Student: The target is a DUF1876 domain-containing protein from Catenulisporales: MDLNVKRWRANVFLFEEDGETAATAVLETGANTIHGVGSAKRNPADFDVEGIGDELAAGRALIALGRRLLGITEEDIAQVEGHPVHVSE

The starting antibody Fv, numbered sequentially along each chain, is: VH: QVQLQQSGPRLVRPSQTLSLTCAISGDSNSLKYYAWSWIRQSPSRGLEWLGRTNVYGRPTNDYAVSVKSRITVNPDTSRNQFTLQLNSVTPEDTALYYCARTLSPSNLGSLAYWGQGTLVTVSS VL: QSALTQPASVSGSPGQSITISCTGTSSDIGGYDDVSWYQQHPDKAPKVLLYDVSKRPSGVSSRFSGSKSGNTASLTISGLQAEDQADYHCSSLDHRGKVVFGGGTKLTVL

Here is the predicted structure of the unmutated complex.
């Protein structure tokens, strides 16, 4: 029995300007390119904790990407089955 | 301050290709930081997003389903501009065409800077 | 076509508050917070008023506010002024990252 392996690539790009960290996650599936975006605003009361803005923005971008991917799945299944469906996380 | 200047023909015959150029100028006019869209507007359809090019990281393009088979958006980083090509036009493609830039690198849904608009008529 | 639904027109008197609705589906407004609002005066390009449902770019008056509930986003203009007379457009992103617009709303200031 052969194992069929596909590789998808996700890249997260981080941008920082004016006290805000923004992230864009890009998923390449071979057939599609799907984006998820997220951001994090630095709280003026925060101490300078390295990486918190990056982690939060990237985390939000990856979650947004996942939600879009599941939304695409719901849409594709609904077309095949002829009625709305929900795909749970 | 970013400015988008459009150019291209204002009259195109049916079955031909509509080609428009959007030139970018200003202090932060690098194509590779933002996503760049074409939008058109007509009385019957209102605002209609046509497509987007994004060149940060790997170049990616995304097109509206309604025009996907006929549209190409080409970035040109050496000239700091991007172009629209819409093939096989019909009178239904008559509209006011805009180019626009996204608000920020992470905001694909909000268009903060718009070109001046180009009214394109498709007629014999 | 899954365009967003806006009322064709609304009107109000100076000083009043008005609200413009924008209704989509779970595939766009209901599922994601990528809602934007644009103001367009005659013969001008649209100008962004709000992004991410309720955020204002620098230079946009606090008289403009936004919200959403379920599949419906709302733009509220308080303290209505003569210069607010314009067309207003909503937009969102769908599951595939495509931009969708509402049909537009003509605001008349009486």
């Amino acid at each position: 029995m052969d194992l069929n392996v596909k590789r998808w690539r996700a890249n997260v790009f981080l941008f920082e300007e004016d006290g805000e960290t923004a992230a864009t996650a890009v998923l390449e599936t071979g057939a599609n390119t799907i984006h998820g975006v997220g951001s994090a605003k630095r709280n003026p009361a925060d101490f300078d904790v390295e990486g918190i803005g990056d982690e939060l923005a990237a985390g939000r971008a990856l979650i947004a990407l996942g939600r879009r991917l599941l939304g695409i799945t719901e849409e594709d299944i609904a077309q095949v089955e002829g009625h709305p469906v929900h795909v749970s996380e | 301050q970013v400015q988008l200047q459009q150019s291209g023909p204002r009259l195109v015959r049916p079955s031909q290709t509509l080609s428009l150029t959007c030139a970018i100028s200003g202090d932060s006019n690098s194509l590779k930081y933002y996503a760049w869209s074409w939008i058109r507007q007509s009385p019957s359809r209102g605002l209609e997003w046509l497509g987007r090019t994004n060149v940060y990281g790997r170049p990616t393009n995304d097109y509206a389903v309604s025009v996907k088979s006929r549209i190409t958006v080409n970035p040109d980083t050496s000239r700091n501009q991007f172009t629209l090509q819409l093939n096989s036009v019909t009178p239904e493609d008559t509209a006011l065409y805009y180019c626009a830039r996204t608000l920020s690198p992470s905001n694909l849904g909000s268009l903060a800077y718009w070109g001046q608009g180009t009214l394109v008529t498709v007629s014999s | 076509q899954s365009a967003l639904t806006q009322p064709a027109s609304v009107s109000g008197s100076p000083g009043q508050s008005i609200t413009i609705s924008c209704t989509g589906t779970s595939s766009d407004i209901g599922g994601y917070d990528d809602v934007s609002w644009y103001q367009q005066h005659p013969d001008k390009a649209p100008k962004v008023l709000l992004y991410d449902v309720s955020k204002r770019p620098s230079g946009v008056s606090s008289r403009f506010s936004g919200s959403k509930s379920g599949n419906t986003a709302s733009l509220t203009i308080s303290g209505l002024q003569a210069e607010d007379q314009a067309d207003y457009h909503c937009s969102s992103l769908d599951h595939r990252g495509k931009v969708v617009f509402g049909g537009g709303t003509k605001l008349t200031v009486l």

All structures and binding changes here come from a model's predictions for each variant, not from measurement.

The first step puts glutamine in place of light Tyr32, which lies against target Arg67 and Arg68. Would this variant be preferred?

Tutor: No, the starting design is predicted to bind better and remains the working design. The variant cannot be placed reliably, but glutamine probably offers the arginines less than a flat aromatic face does.

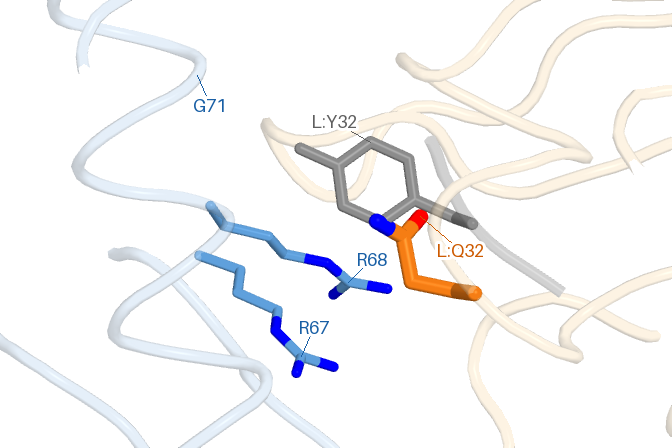
Glutamine (orange) in place of light Tyr32 (gray), with target Arg67, Arg68 and Gly71 (blue). Only one of the repeated predictions is pictured each time, with dashes for its possible hydrogen bonds; the description keeps to bonds found in a majority of the models.

Student: Heavy Thr60 rests against target Thr33. Would you expect tyrosine in its place to help?

Tutor: Yes, it is predicted to help greatly, and it joins the working design. Tyrosine spans target Val26, Glu28 and Thr33 and hydrogen-bonds to Glu28, so its reach across the strands likely matters. Elsewhere, heavy Tyr33 meets target Phe15, heavy Asn54 bonds to target His35, and heavy Arg58 escapes the like charge of target Arg9.

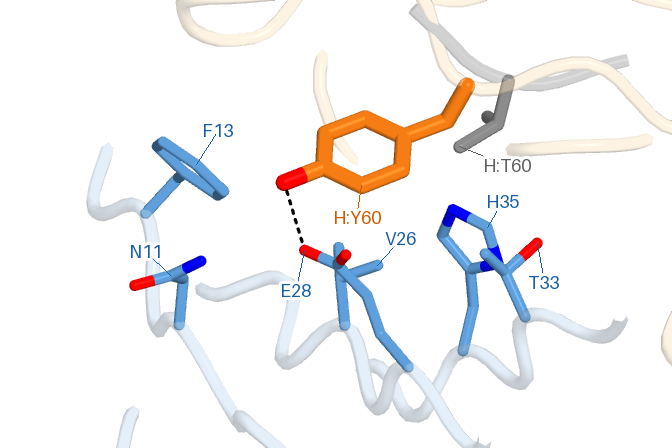
Tyrosine in place of heavy Thr60, with target Val26, Glu28 and Thr33.

Student: Would glutamine in place of heavy Tyr33, now touching target Phe15, bind better or worse?

Tutor: Neither; predicted binding is about the same, so tyrosine stays. Glutamine only grazes Phe15, suggesting that this contact contributes little.

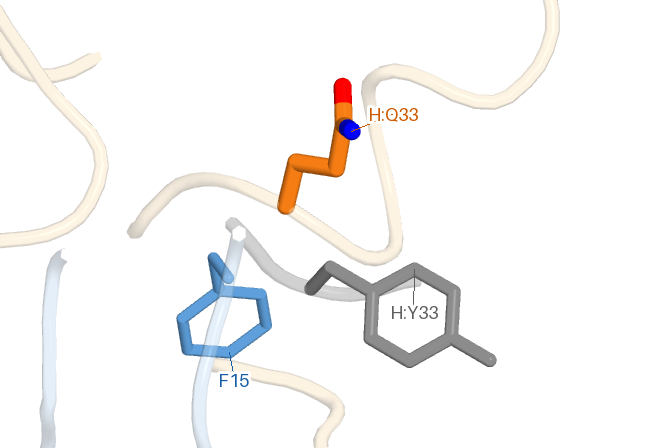
Glutamine in place of heavy Tyr33, with target Phe15.

Student: Give me a call on phenylalanine in place of heavy Tyr56, which sits against target Phe13, Phe15 and Thr24: keep, cut, or indifferent?

Tutor: Indifferent; modelled binding is flat, and tyrosine stays. Phenylalanine covers the same residues, so the hydroxyl seems dispensable.

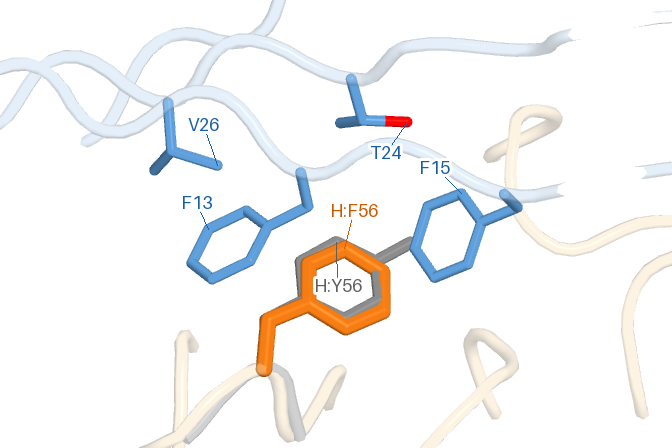
Phenylalanine in place of heavy Tyr56, with target Phe13, Phe15 and Thr24.

Student: Heavy Tyr60 covers target Val26, Glu28 and Thr33. Would lysine in its place improve our hit?

Tutor: No, it is a large predicted setback, with no dependable pose. Lysine could in principle pair with Glu28, but charge apparently cannot replace the ring and its hydroxyl.

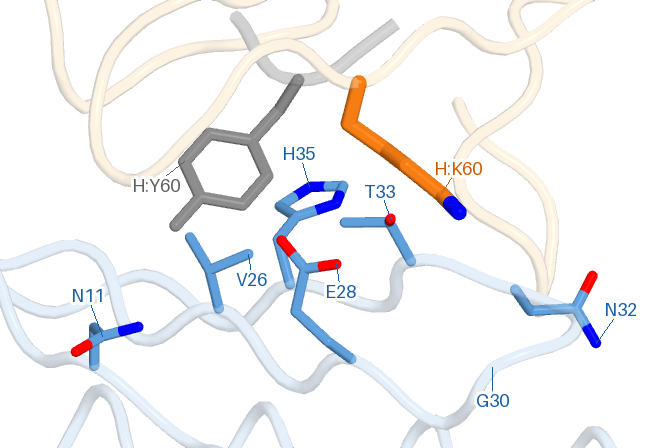
Lysine in place of heavy Tyr60, with target Val26, Glu28 and Thr33.

Student: The next step puts glutamine in place of light Asp34, tryptophan in place of light Leu93 and glutamine in place of light Gly97. Asp34 forms a salt bridge with target Arg68, which the others only brush. Is this variant preferable?

Tutor: No, the working design is expected to bind far better. The variant's placement is uncertain. Lost charge pairing or crowding could be responsible, but no single edit can be blamed.

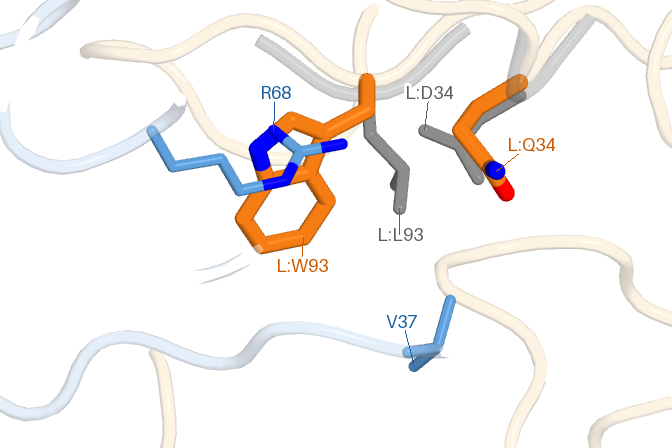
Tryptophan in place of light Leu93 and glutamine in place of light Asp34, overlaid on the earlier pose with target Val37 and Arg68.

Student: Light His95 leans on target Gly71 and Ile72. Should asparagine in its place help?

Tutor: Yes, predicted binding improves, and the edit carries forward. Asparagine keeps both contacts and adds hydrogen bonds to target Glu75 and the Gly71 backbone. Its compact amide probably suits the polar groups along this helix.

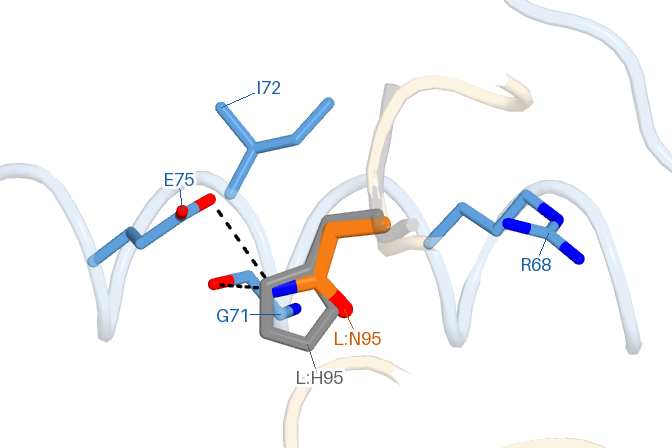
Asparagine in place of light His95, with target Gly71, Ile72 and Glu75.

Student: Heavy Asn54 bonds to target His35, light Asp34 pairs with target Arg68, and light Arg96 touches target Ile72 and pairs with Asp76. With glutamine, methionine and tyrosine in their respective places, is binding better or worse?

Tutor: Far worse, by prediction. Glutamine hardly reaches His35, methionine meets target Val37, and tyrosine lies on target Asn32 and Ile72. Heavy Tyr56 and Tyr60 also lose some packing. The missing salt bridges are a plausible cause, though the edits' effects cannot be separated.

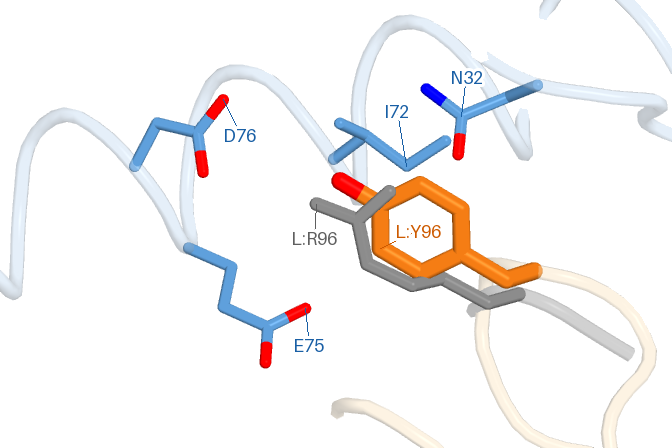
Tyrosine in place of light Arg96, with target Asn32, Ile72 and Asp76.

Student: In the light chain, take asparagine in place of Ser27, leucine in place of Tyr32 and valine in place of Leu93. Ser27 skims target Glu75, while Tyr32 presses on target Arg68 and Leu93 grazes it. Keep, cut, or indifferent?

Tutor: Cut; computed binding worsens. Asparagine settles against Glu75, but leucine and valine scarcely reach Arg68. Heavy Tyr34 gains a bond to target Glu17 and heavy Leu108 meets target Val37, while heavy Asn54 loses its bond. Losing the aromatic ring may be the cost, as in the first step, but it isn't isolated here.

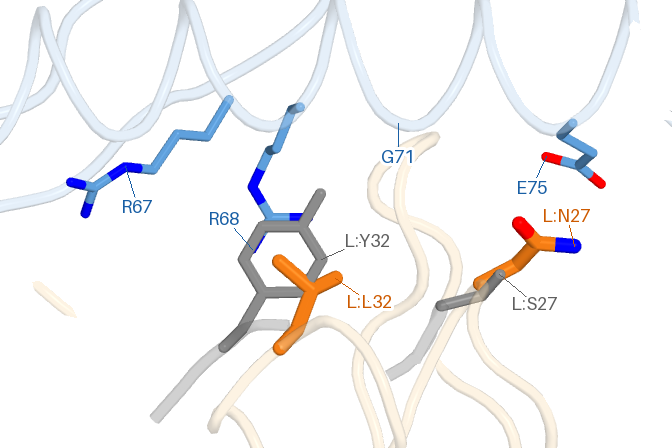
Leucine in place of light Tyr32 and asparagine in place of light Ser27, with target Arg68 and Glu75.

Student: Heavy Ser106 touches target Ala22 and hydrogen-bonds to Thr24. Would aspartate in its place be an improvement?

Tutor: No, it is predicted to be a lateral change, so serine stays. Aspartate keeps Ala22 and bonds to target Ser39 instead, while heavy Tyr56 bonds to Thr24 and heavy Leu108 reaches target Val37. The exchanges seem to balance.

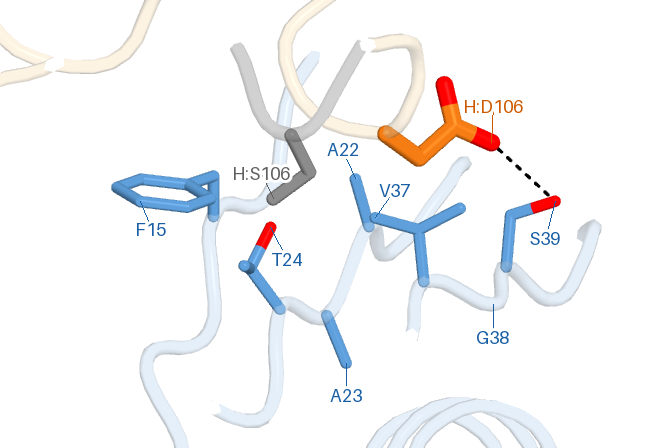
Aspartate in place of heavy Ser106, with target Ala22, Thr24 and Ser39.

Student: Heavy Tyr56 currently contacts target Phe13, Phe15, Thr24 and Val26. Would valine in its place be preferred?

Tutor: No; neither is predicted to bind better, and the working design stands. Valine retains only Phe13, while heavy Tyr60 gains target His35. The large ring appears less important than its contacts suggest.

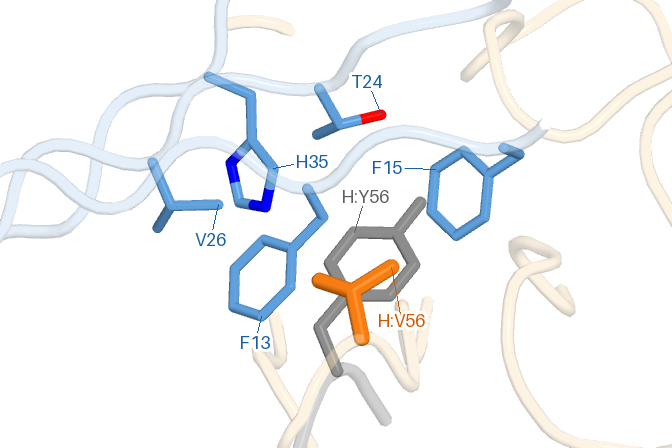
Valine in place of heavy Tyr56, with target Phe13, Phe15, Thr24 and Val26.

Student: Now combine that valine with leucine in place of heavy Asn54, which bonds to target His35, and threonine in place of light Gly97, which just brushes target Arg68. Would you expect that to help?

Tutor: Yes, it is expected to help, and all three enter the working design. Threonine nestles against Arg68, valine holds Phe13, and leucine only skims target Thr24 and His35. Heavy Tyr60 and Asp62 now engage His35, and heavy Leu108 reaches target Val37. Valine alone is neutral, so the gain presumably needs at least one of the other edits.

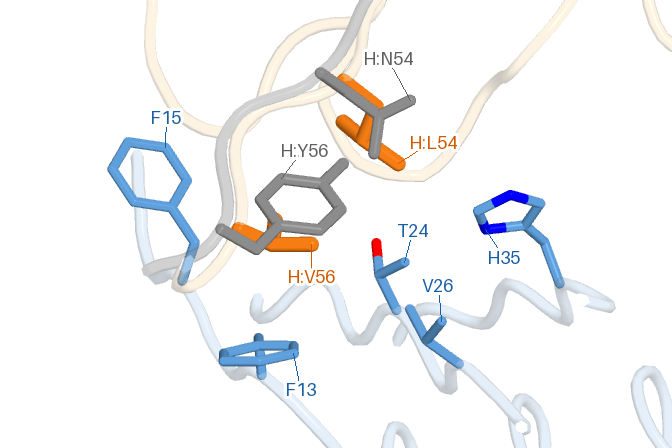
Valine in place of heavy Tyr56 and leucine in place of heavy Asn54, with target Phe13, Thr24 and His35.

Student: Is tyrosine in place of light Asp34, the salt-bridge partner of target Arg68, better or worse?

Tutor: Far worse in the prediction. Tyrosine makes only glancing contact with target Val37 and Arg68. This edit comes alone, strengthening the case for a small, negatively charged side chain here.

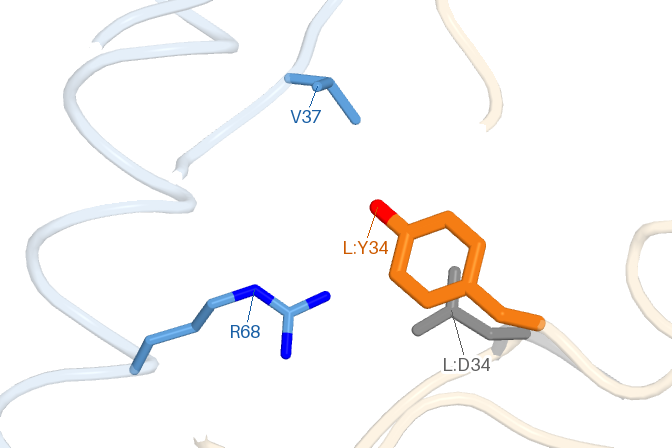
Tyrosine in place of light Asp34, with target Val37 and Arg68.

Student: What is your call on histidine in place of heavy Tyr34, which hydrogen-bonds to target Glu17?

Tutor: Indifferent; predicted binding is flat, so tyrosine remains. Histidine finds no lasting contact, and light Arg96 loses its salt bridge to target Asp76. Neither interaction seems essential.

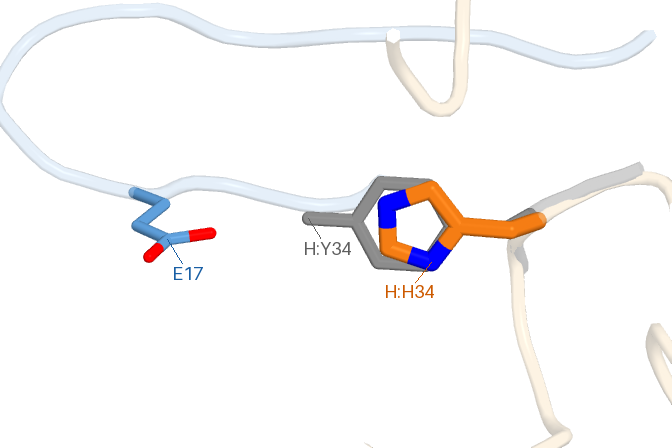
Histidine in place of heavy Tyr34, with target Glu17.

Student: Light Asp94 makes a backbone hydrogen bond to target Arg68. Would tryptophan in its place improve our hit?

Tutor: No, it is a large computed setback. There is no trustworthy pose, so contacts cannot explain it. Added bulk or lost charge may disturb the loop.

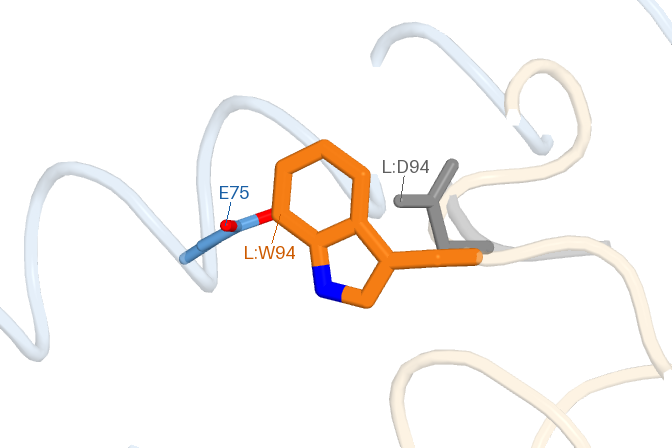
Tryptophan in place of light Asp94, overlaid on the earlier pose with target Glu75.

Student: Which design is best overall?

Tutor: The one with heavy Leu54, Val56 and Tyr60 and light Asn95 and Thr97. It is predicted to bind far better than the start, with moderate confidence in its interface: VH: QVQLQQSGPRLVRPSQTLSLTCAISGDSNSLKYYAWSWIRQSPSRGLEWLGRTLVVGRPYNDYAVSVKSRITVNPDTSRNQFTLQLNSVTPEDTALYYCARTLSPSNLGSLAYWGQGTLVTVSS VL: QSALTQPASVSGSPGQSITISCTGTSSDIGGYDDVSWYQQHPDKAPKVLLYDVSKRPSGVSSRFSGSKSGNTASLTISGLQAEDQADYHCSSLDNRTKVVFGGGTKLTVL

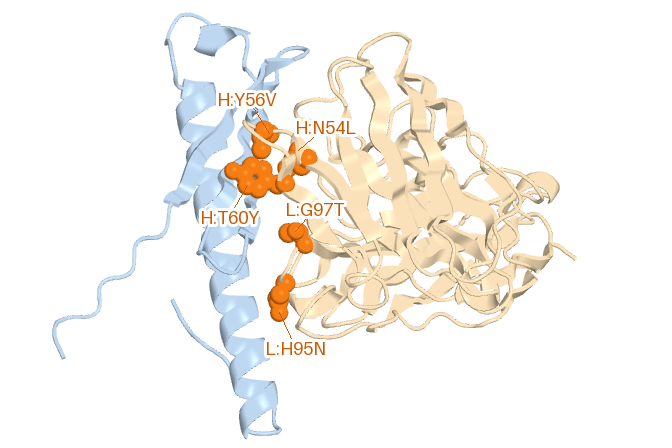
The final complex, with the target pale blue, the binder pale orange and changed side chains as orange spheres.

Student: What does this target want from a binder?

Tutor: Against its strands, the predictions favor tyrosine at heavy 60, covering target Val26 and Thr33 and bonding to Glu28. Against its helical face, they favor an aromatic ring at light 32 and aspartates at light 34 and 94 around target Arg68, plus a small amide at light 95 for target Gly71 and Glu75. Heavy Leu54 and Val56 with light Thr97 are favored only as a set, while heavy 33, 34, 56 and 106 tolerate the edits tried. The predictions argue against lysine at heavy 60, removing the ring at light 32, and bulky aromatics at light 34 or 94.